An antibody Fv against a cold-shock family protein from Nostocales

The target was a Nostocales protein, or one domain of it, assigned to the cold-shock DNA-binding family. All structures and binding outcomes described here were predicted by computation rather than measured.

Target sequence: MQTPLQVTFRNVQSSATVESKIREYVEKLNKLYNRITSCRVVVDLPHRNQNKGKLYHVQIDLTVPQGELVINRNPSQNQSHTNLYVALHDAFDIAKRQLISHLDMQRKV

Starting design: VH: EVQLQQSGTVLARPGTSVKMSCKASGYTSDDTPIHWVKQRPGQGLEWIGSIFLDYGYSNYKQKFKGKAKLTAVTSASTAYMEVNSLTNEDSAVYYCTREELLLGFAYWGQGTLVTVSA VL: DIQMTQTTSSLSASLGDRVTIGCRASQDITRLLNWYQQKPDGAVRLLIYYADFLESGVPSRFSGSGSGTHFSLTISNLEQEDIGTYFCHQDATRSTTFGSGTKLEIK

In silico complex, binder last:
């Protein structure tokens, strides 16, 4: 069963390939926790620090029971994020950790 | 099928360097890094660092910064690790491995044995 | 860095036995712990990811449990092919770490 997913591209040309990769990540998260009710991903290329080139920003919003987990609310300063796929990997790696931490907090309650 | 093929055994002298390779085949992915792991004889596994094959961005465990250098040749689907200033402590089997998207190290190379002796 | 401790460095068991291998983390890693098997020839494979998820192709006699700082790997109905060294691995930090390993021998 697929988790509902919405991908928004801001200042970045939309790409079915990128959306497919994001779907793969979301399905991996769903394996870890099957109560994710929706996922929204914003892929952005904000004009930040123009002297260092453009850095991709990937924000992830996961809807779970009793709330919403927001990953990468603020843009990154990491220079490896000039590559979108590195930025995607790093964002979902953080999402994985935050999701598992949320699960542990619910068990303690 | 995903495969990681590593270069062969190296016999090296102290103070020199060694460069070993890890060739990936069976799929292409820009977002799944190659990881390197050290195992000394009779010892456990120790993570060295990782590199994104297509982009050359790398991360290192602190103790290996300056000791190991990770590089990649995208057109050859090959990651490299160079270990410098070799000592007996560097005698080990070195593995390359690749994560299954967020989910542990699912694919392993066969390992490269490095022996450092005077 | 997070220290991963496997206090049992080796153990010996008979075919058909139920074997439990422990692993302890120096700080709370939630469920971000994996298990690997290294065969005598050096080949390594992933068995369990995220404490208790069985990797594809791994026999169901392998199971994992635990959360926080204490984890275990259980092998039910031990078979000859299970000879090897078992490593736990934390993935809670970017600088991931492995346990020292537990060598399993068959009597």
């Amino acid at each position: 069963m697929q988790t509902p997913l919405q991908v928004t591209f801001r200042n970045v040309q939309s790409s079915a390939t990128v959306e497919s990769k994001i779907r793969e990540y979301v399905e991996k998260l769903n394996k870890l926790y099957n109560r994710i009710t929706s996922c929204r991903v914003v892929v952005d290329l904000p004009h930040r620090n123009q002297n260092k080139g453009k850095l991709y920003h990937v924000q992830i919003d996961l809807t779970v029971p009793q709330g919403e987990l927001v990953i990468n609310r603020n843009p990154s300063q990491n220079q490896s994020h000039t590559n979108l796929y590195v930025a995607l990997h790093d964002a979902f790696d953080i999402a994985k950790r935050q999701l598992i931490s949320h699960l542990d907090m619910q068990r303690k309650v | 099928e995903v495969q990681l093929q590593q270069s062969g055994t190296v016999l090296a002298r102290p103070g020199t360097s060694v460069k070993m390779s890890c060739k990936a085949s069976g799929y292409t992915s820009d977002d799944t890094p190659i990881h390197w792991v050290k195992q000394r004889p009779g010892q456990g596994l120790e993570w060295i660092g990782s590199i994104f094959l297509d982009y050359g961005y790398s991360n290192y465990k602190q103790k290996f910064k300056g000791k190991a250098k990770l590089t990649a040749v995208t057109s050859a689907s090959t990651a490299y690790m160079e270990v410098n200033s070799l000592t007996n402590e560097d005698s080990a089997v070195y593995y390359c491995t690749r994560e299954e998207l967020l989910l542990g190290f699912a694919y392993w190379g066969q390992g490269t044995l490095v022996t450092v002796s005077a | 860095d997070i220290q991963m401790t496997q206090t049992t460095s080796s153990l010996s068991a008979s075919l058909g036995d139920r074997v439990t291998i422990g692993c302890r983390a120096s700080q709370d890693i939630t469920r971000l712990l994996n298990w690997y098997q290294q065969k005598p020839d050096g080949a390594v494979r992933l068995l369990i990811y995220y404490a208790d998820f069985l990797e594809s192709g791994v026999p169901s006699r392998f199971s994992g449990s635990g959360s926080g700082t204490h984890f275990s790997l259980t092998i039910s109905n031990l078979e000859q092919e299970d000879i090897g060294t078992y490593f736990c691995h934390q993935d809670a930090t970017r600088s991931t770490t492995f346990g020292s390993g537990t060598k399993l021998e068959i009597k």

Numbering is sequential along each chain; binder residues are marked VH or VL, and unmarked residues are the target's. The starting design lay across two helical stretches. VH D31 formed a salt bridge with K21, VH F52 and VH Y55 covered V86, and three CDR-H3 leucines spread over Y25, K28, L32 and F92. The VL loops reached K96 through R107. This design was the first lead, and each step modified the current lead.

1. The first step combined VH D31E, VH Y55F and VH L102F, at residues touching K21 and Y85, N83 to V86, and Y25, L29 and F92, respectively. The calculation disfavored it. VH E31 lacked the K21 salt bridge, and VH F102 traded L29 for D93 and K96. The lost ion pair may have contributed.

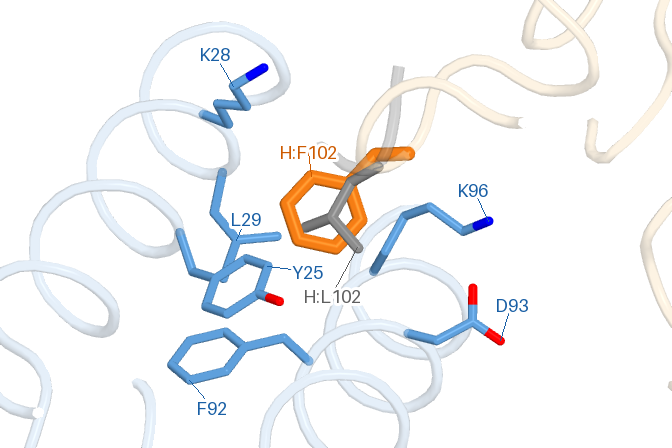
VH L102F near Y25, F92, D93 and K96, with the old side chain gray, the new one orange and target residues blue. In every panel, a dashed line is a polar contact in that particular model; the description keeps to bonds found in a majority of the models.

2. VH Y55F alone removed the hydroxyl from a ring resting on N83, Y85 and V86. It was predicted to be neutral. The phenylalanine retained only N83, so the hydroxyl seemed dispensable.

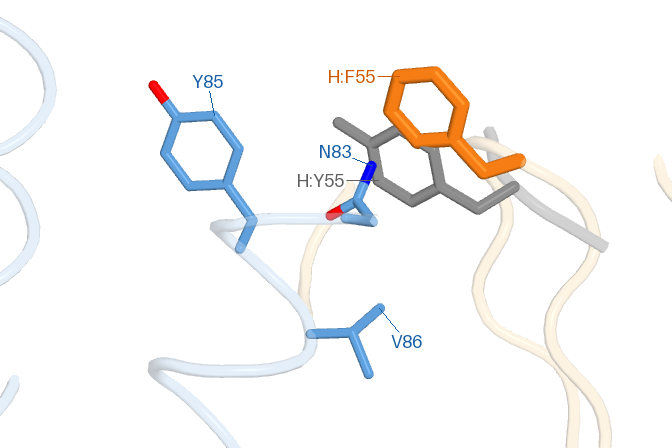
VH Y55F beside N83, Y85 and V86.

3. VH P33I, VH Y57H and VL T30S altered residues contacting H89, then S80, T82 and V86, and lastly S101 and D104. The modelled interaction stayed about the same. VH I33 kept H89, VH H57 kept only V86, and VL S30 hydrogen-bonded to D104 and the I100 backbone. Gains and losses may have cancelled.

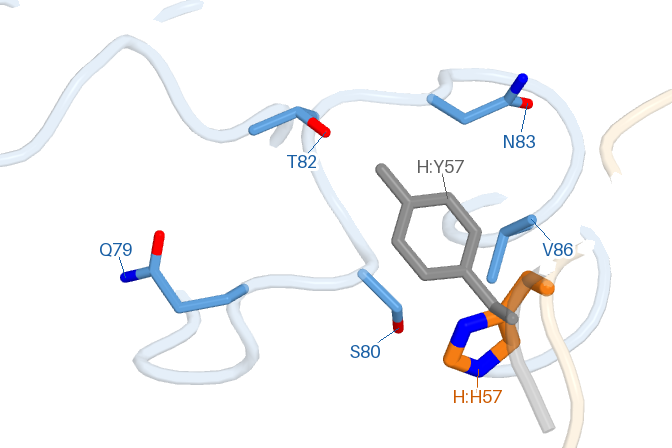
VH Y57H near S80, T82 and V86.

4. VH Y57H was next joined by VH L101F, whose leucine lay against E24, Y25 and K28, and VL R31I, whose arginine approached R107. The set was predicted to improve binding and became the current lead. VH F101 reached between the helices to Y25, K28, L29, F92, D93 and K96, with a backbone hydrogen bond to K96, while VL I31 met I100. Broader packing and relief of charge repulsion were plausible causes, though neither was isolated.

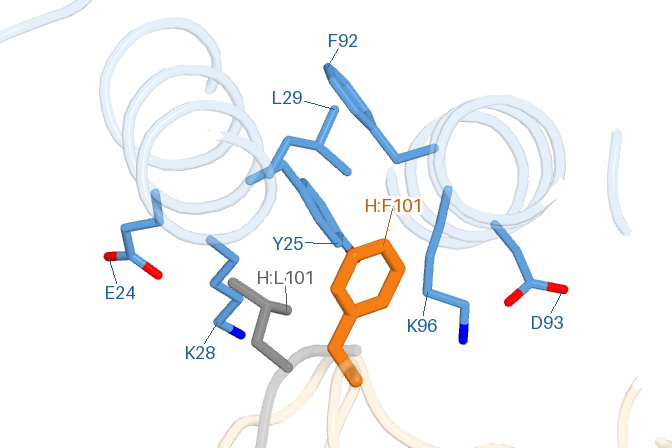
VH L101F among Y25, K28, L29, F92, D93 and K96.

5. VL S95P changed a residue with no lasting target contact. The calculation was indifferent. Proline also stayed clear, and neighboring VL R94 lost a salt bridge to D90 at no evident cost.

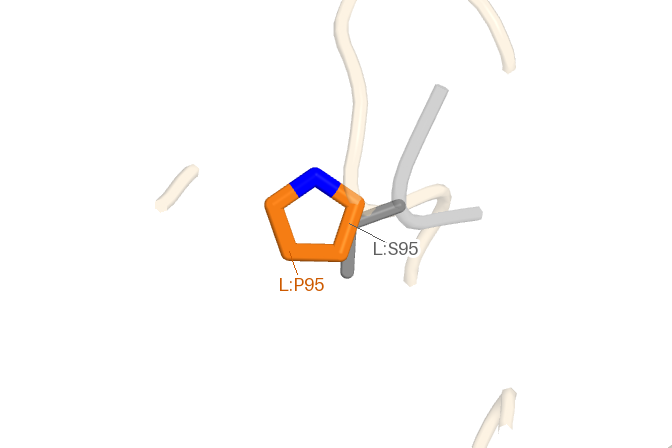
VL S95P, with no target residue near enough to draw.

6. VH F101I replaced the ring between the helices, together with VL I31M at I100, VL Y50L at L32 and I100, and VL D52N at the fringe of R107. The modelled interaction got weaker. VH I101 retreated to E24, Y25 and K28, and VL M31 only grazed I100. Reduced nonpolar packing probably outweighed the polar contacts regained with H89 and K28.

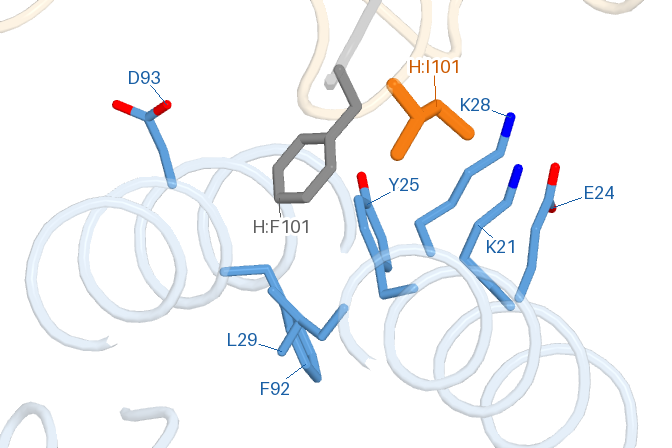
VH F101I near E24, Y25, K28 and F92.

7. VH P33I was tried alone, on a proline that now scarcely reached H89. It was predicted to be beneficial and was carried forward. Isoleucine settled against H89, and VH D31 regained packing with K21, either of which may have helped.

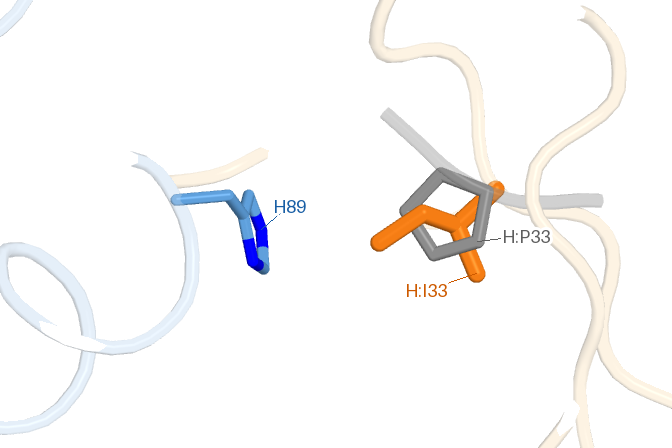
VH P33I beside H89.

8. VL D91I removed a carboxylate in marginal contact with R97. Predicted binding was essentially unchanged. Isoleucine was equally peripheral, although the VL A92 backbone gained a hydrogen bond to R97. The charge appeared unnecessary in this lead.

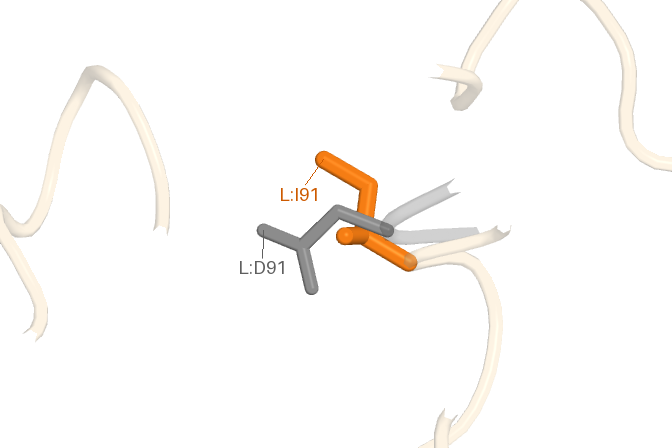
VL D91I, with no target residue within drawing range.

9. VH I33N, VH H57R, VL I31N and VL F53L changed residues at H89, at S80 and V86, at I100 and D104, and at the edge of R107, respectively. The calculation strongly disfavored the combination. The binder shifted, both asparagines made only glancing contacts, and VH D30 lost its salt bridge to K21. A new ion pair between VH R57 and D90 evidently did not compensate.

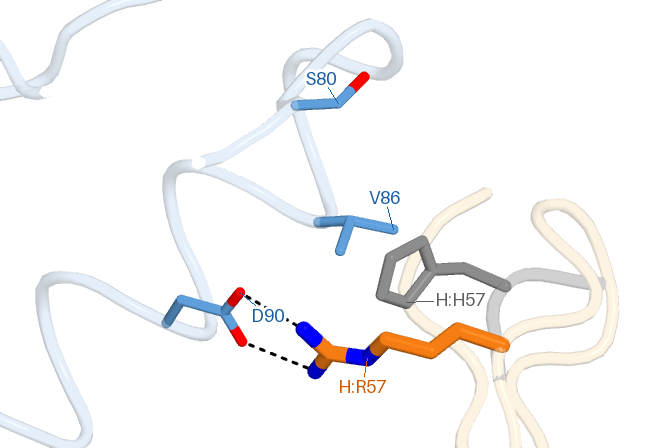
VH H57R near S80, V86 and D90.

10. VH D30E lengthened the acid paired with K21. This was predicted to impair binding. Glutamate only brushed K21, suggesting that the salt bridge depended on side-chain length as well as charge.

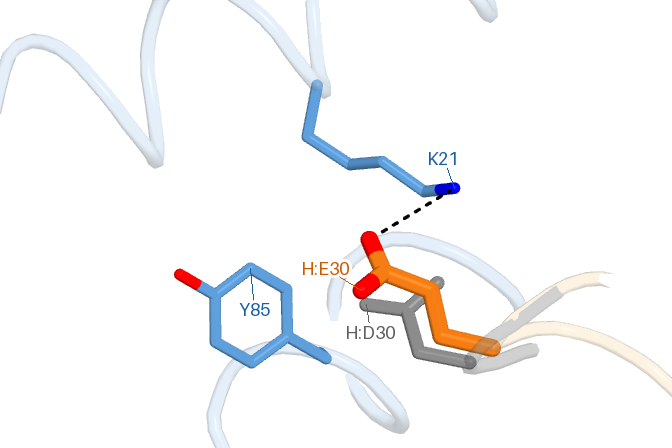
VH D30E near K21 and Y85.

11. VH I33L moved the branch point of the side chain lying on H89. The prediction was neutral. Leucine made little contact with H89, so close packing there did not fully explain the benefit in step 7.

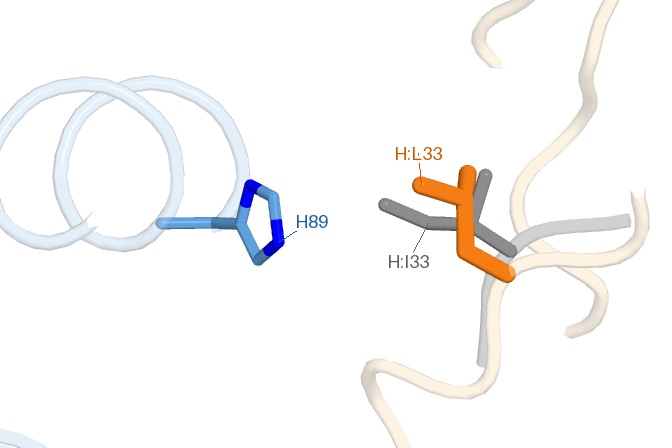
VH I33L beside H89.

12. VL I31N alone placed an amide where isoleucine had rested on I100 and D104. The modelled interaction became much weaker. Asparagine left both partners and merely skimmed K31 and L32, while VH F101 lost D93. A nonpolar side chain at I100 probably helped seat the whole Fv.

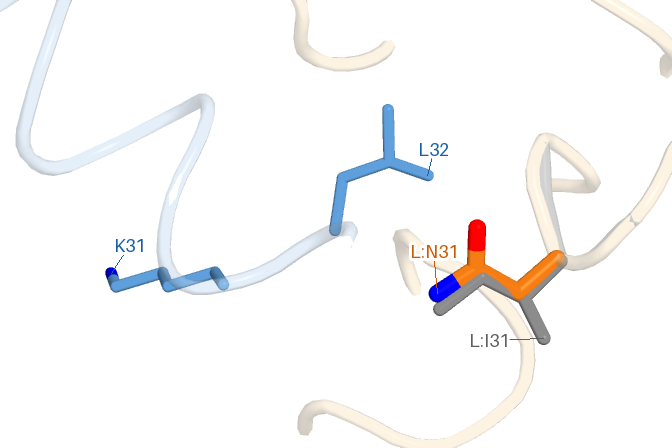
VL I31N near K31 and L32, with the old binder laid onto the new pose.

13. VL T30D replaced a threonine touching D104. It was predicted to be strongly deleterious. Aspartate hydrogen-bonded to S101 but brought its charge close to D104, which lost a hydrogen bond from framework residue VL S67. Repulsion between the acids was the likely cause.

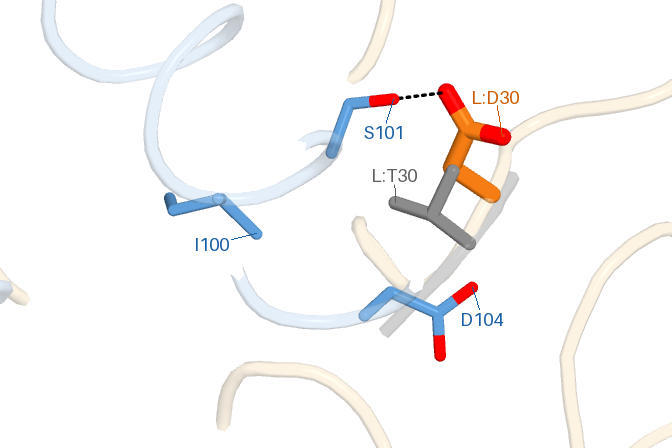
VL T30D near I100, S101 and D104.

14. VH D30Q, VH F52S, VL I31E and VL Y50E altered the partners of K21, of V86 and H89, of I100 and D104, and of L32 and I100, respectively. Predicted binding fell sharply. No reliable pose emerged, so new contacts could not be assigned. Removing three hydrophobic side chains and an ion pair together was presumably too disruptive.

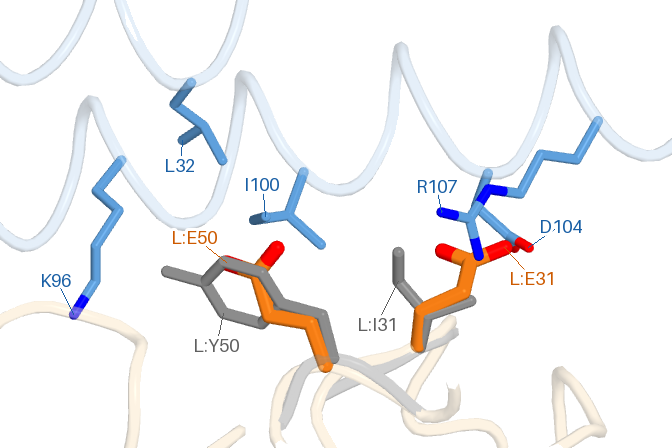
VL Y50E and VL I31E near L32, I100 and D104, with the variant laid onto the earlier design's pose.

15. VH Y55I and VH L102Q changed residues on N83 to V86 and on K28; alongside them, VL L32F and VL A92E changed residues on R97 and I100 and just within reach of R97. The calculation heavily disfavored this step. VH I55 kept only Y85, VH Q102 disengaged, VL F32 lost I100, and VL E92 formed no salt bridge. The scattered loss of packing may have been responsible.

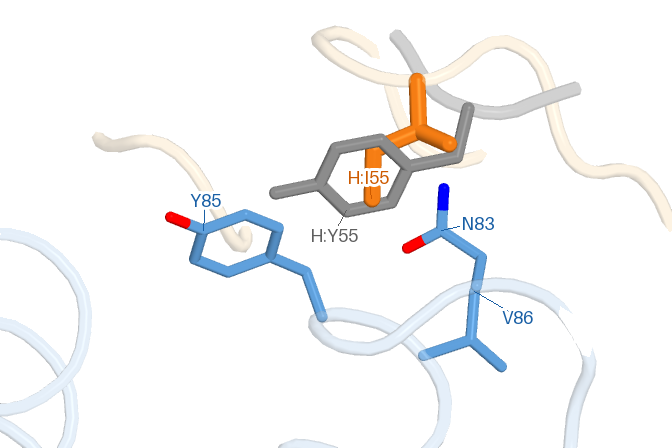
VH Y55I beside N83, Y85 and V86.

16. VL T30S at D104 and VL D91I at the margin of R97 were combined with VH S58A and VL E55A, both at residues without steady target contact. The modelled interaction got stronger, and this design became the current lead. VL S30 touched S101 and hydrogen-bonded to D104, and VH F101 added H89. The small hydroxyl seemed to suit D104, but it had also appeared in neutral step 3 and could not be credited alone.

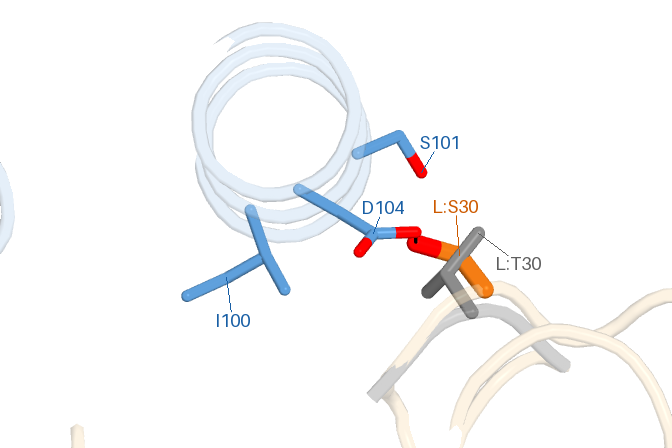
VL T30S near I100, S101 and D104.

17. VH D30E, VL S30R and VL I91D replaced residues paired with K21, bonded to D104 and grazing R97, respectively. They were predicted to impair binding severely. VH E30 left K21, and VL R30 hardly reached S101 or D104 despite its complementary charge. VL D91 formed salt bridges to K96 and R97, but those residues lost packing from VH F101 and VL L32. The new ion pairs apparently could not offset these losses.

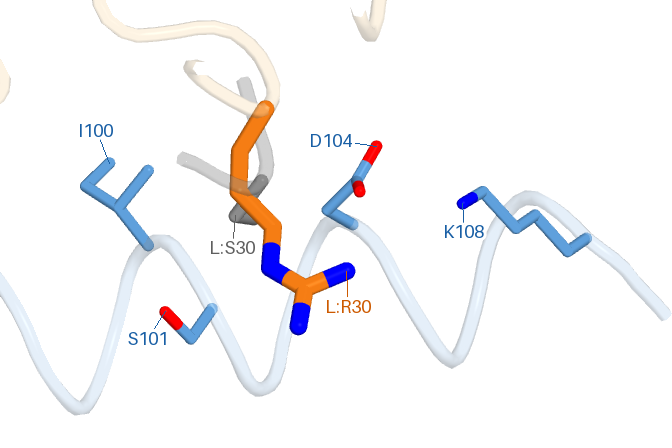
VL S30R near S101, D104 and K108.

The design from step 16 was the best overall, with a confidently modelled interface and far better predicted binding than the start. It carried VH P33I, VH Y57H, VH S58A and VH L101F, with VL T30S, VL R31I, VL E55A and VL D91I.

Final design: VH: EVQLQQSGTVLARPGTSVKMSCKASGYTSDDTIIHWVKQRPGQGLEWIGSIFLDYGHANYKQKFKGKAKLTAVTSASTAYMEVNSLTNEDSAVYYCTREEFLLGFAYWGQGTLVTVSA VL: DIQMTQTTSSLSASLGDRVTIGCRASQDISILLNWYQQKPDGAVRLLIYYADFLASGVPSRFSGSGSGTHFSLTISNLEQEDIGTYFCHQIATRSTTFGSGTKLEIK

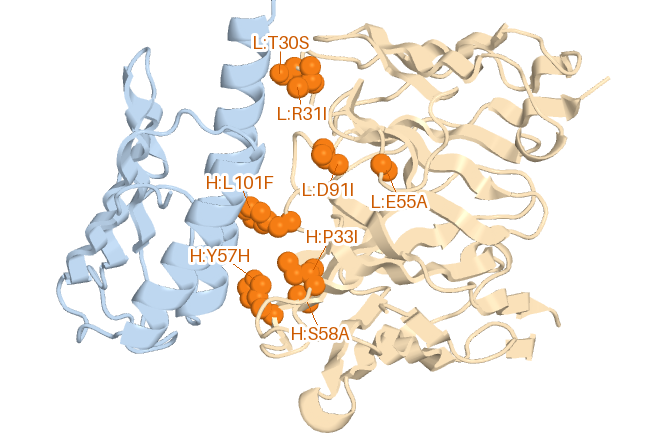
The final complex, with the target pale blue, the binder pale orange and side chains differing from the start as orange spheres.

The predictions favored two nonpolar anchors: phenylalanine at VH 101 among Y25, K28, F92 and K96, and isoleucine at VL 31 against I100. Only the latter position was tested alone. Isoleucine or leucine suited VH 33 near H89, and either tyrosine or phenylalanine served at VH 55. VH F52, VH L102, VL L32 and VL Y50 completed the packing and were changed only within disfavored combinations. At the edges, the predictions favored aspartate at VH 30 for K21 and a small hydroxyl side chain at VL 30 for D104. They argued against a polar residue at VL 31, a longer acid at VH 30, a negative charge beside D104, and new salt bridges gained at the expense of packing.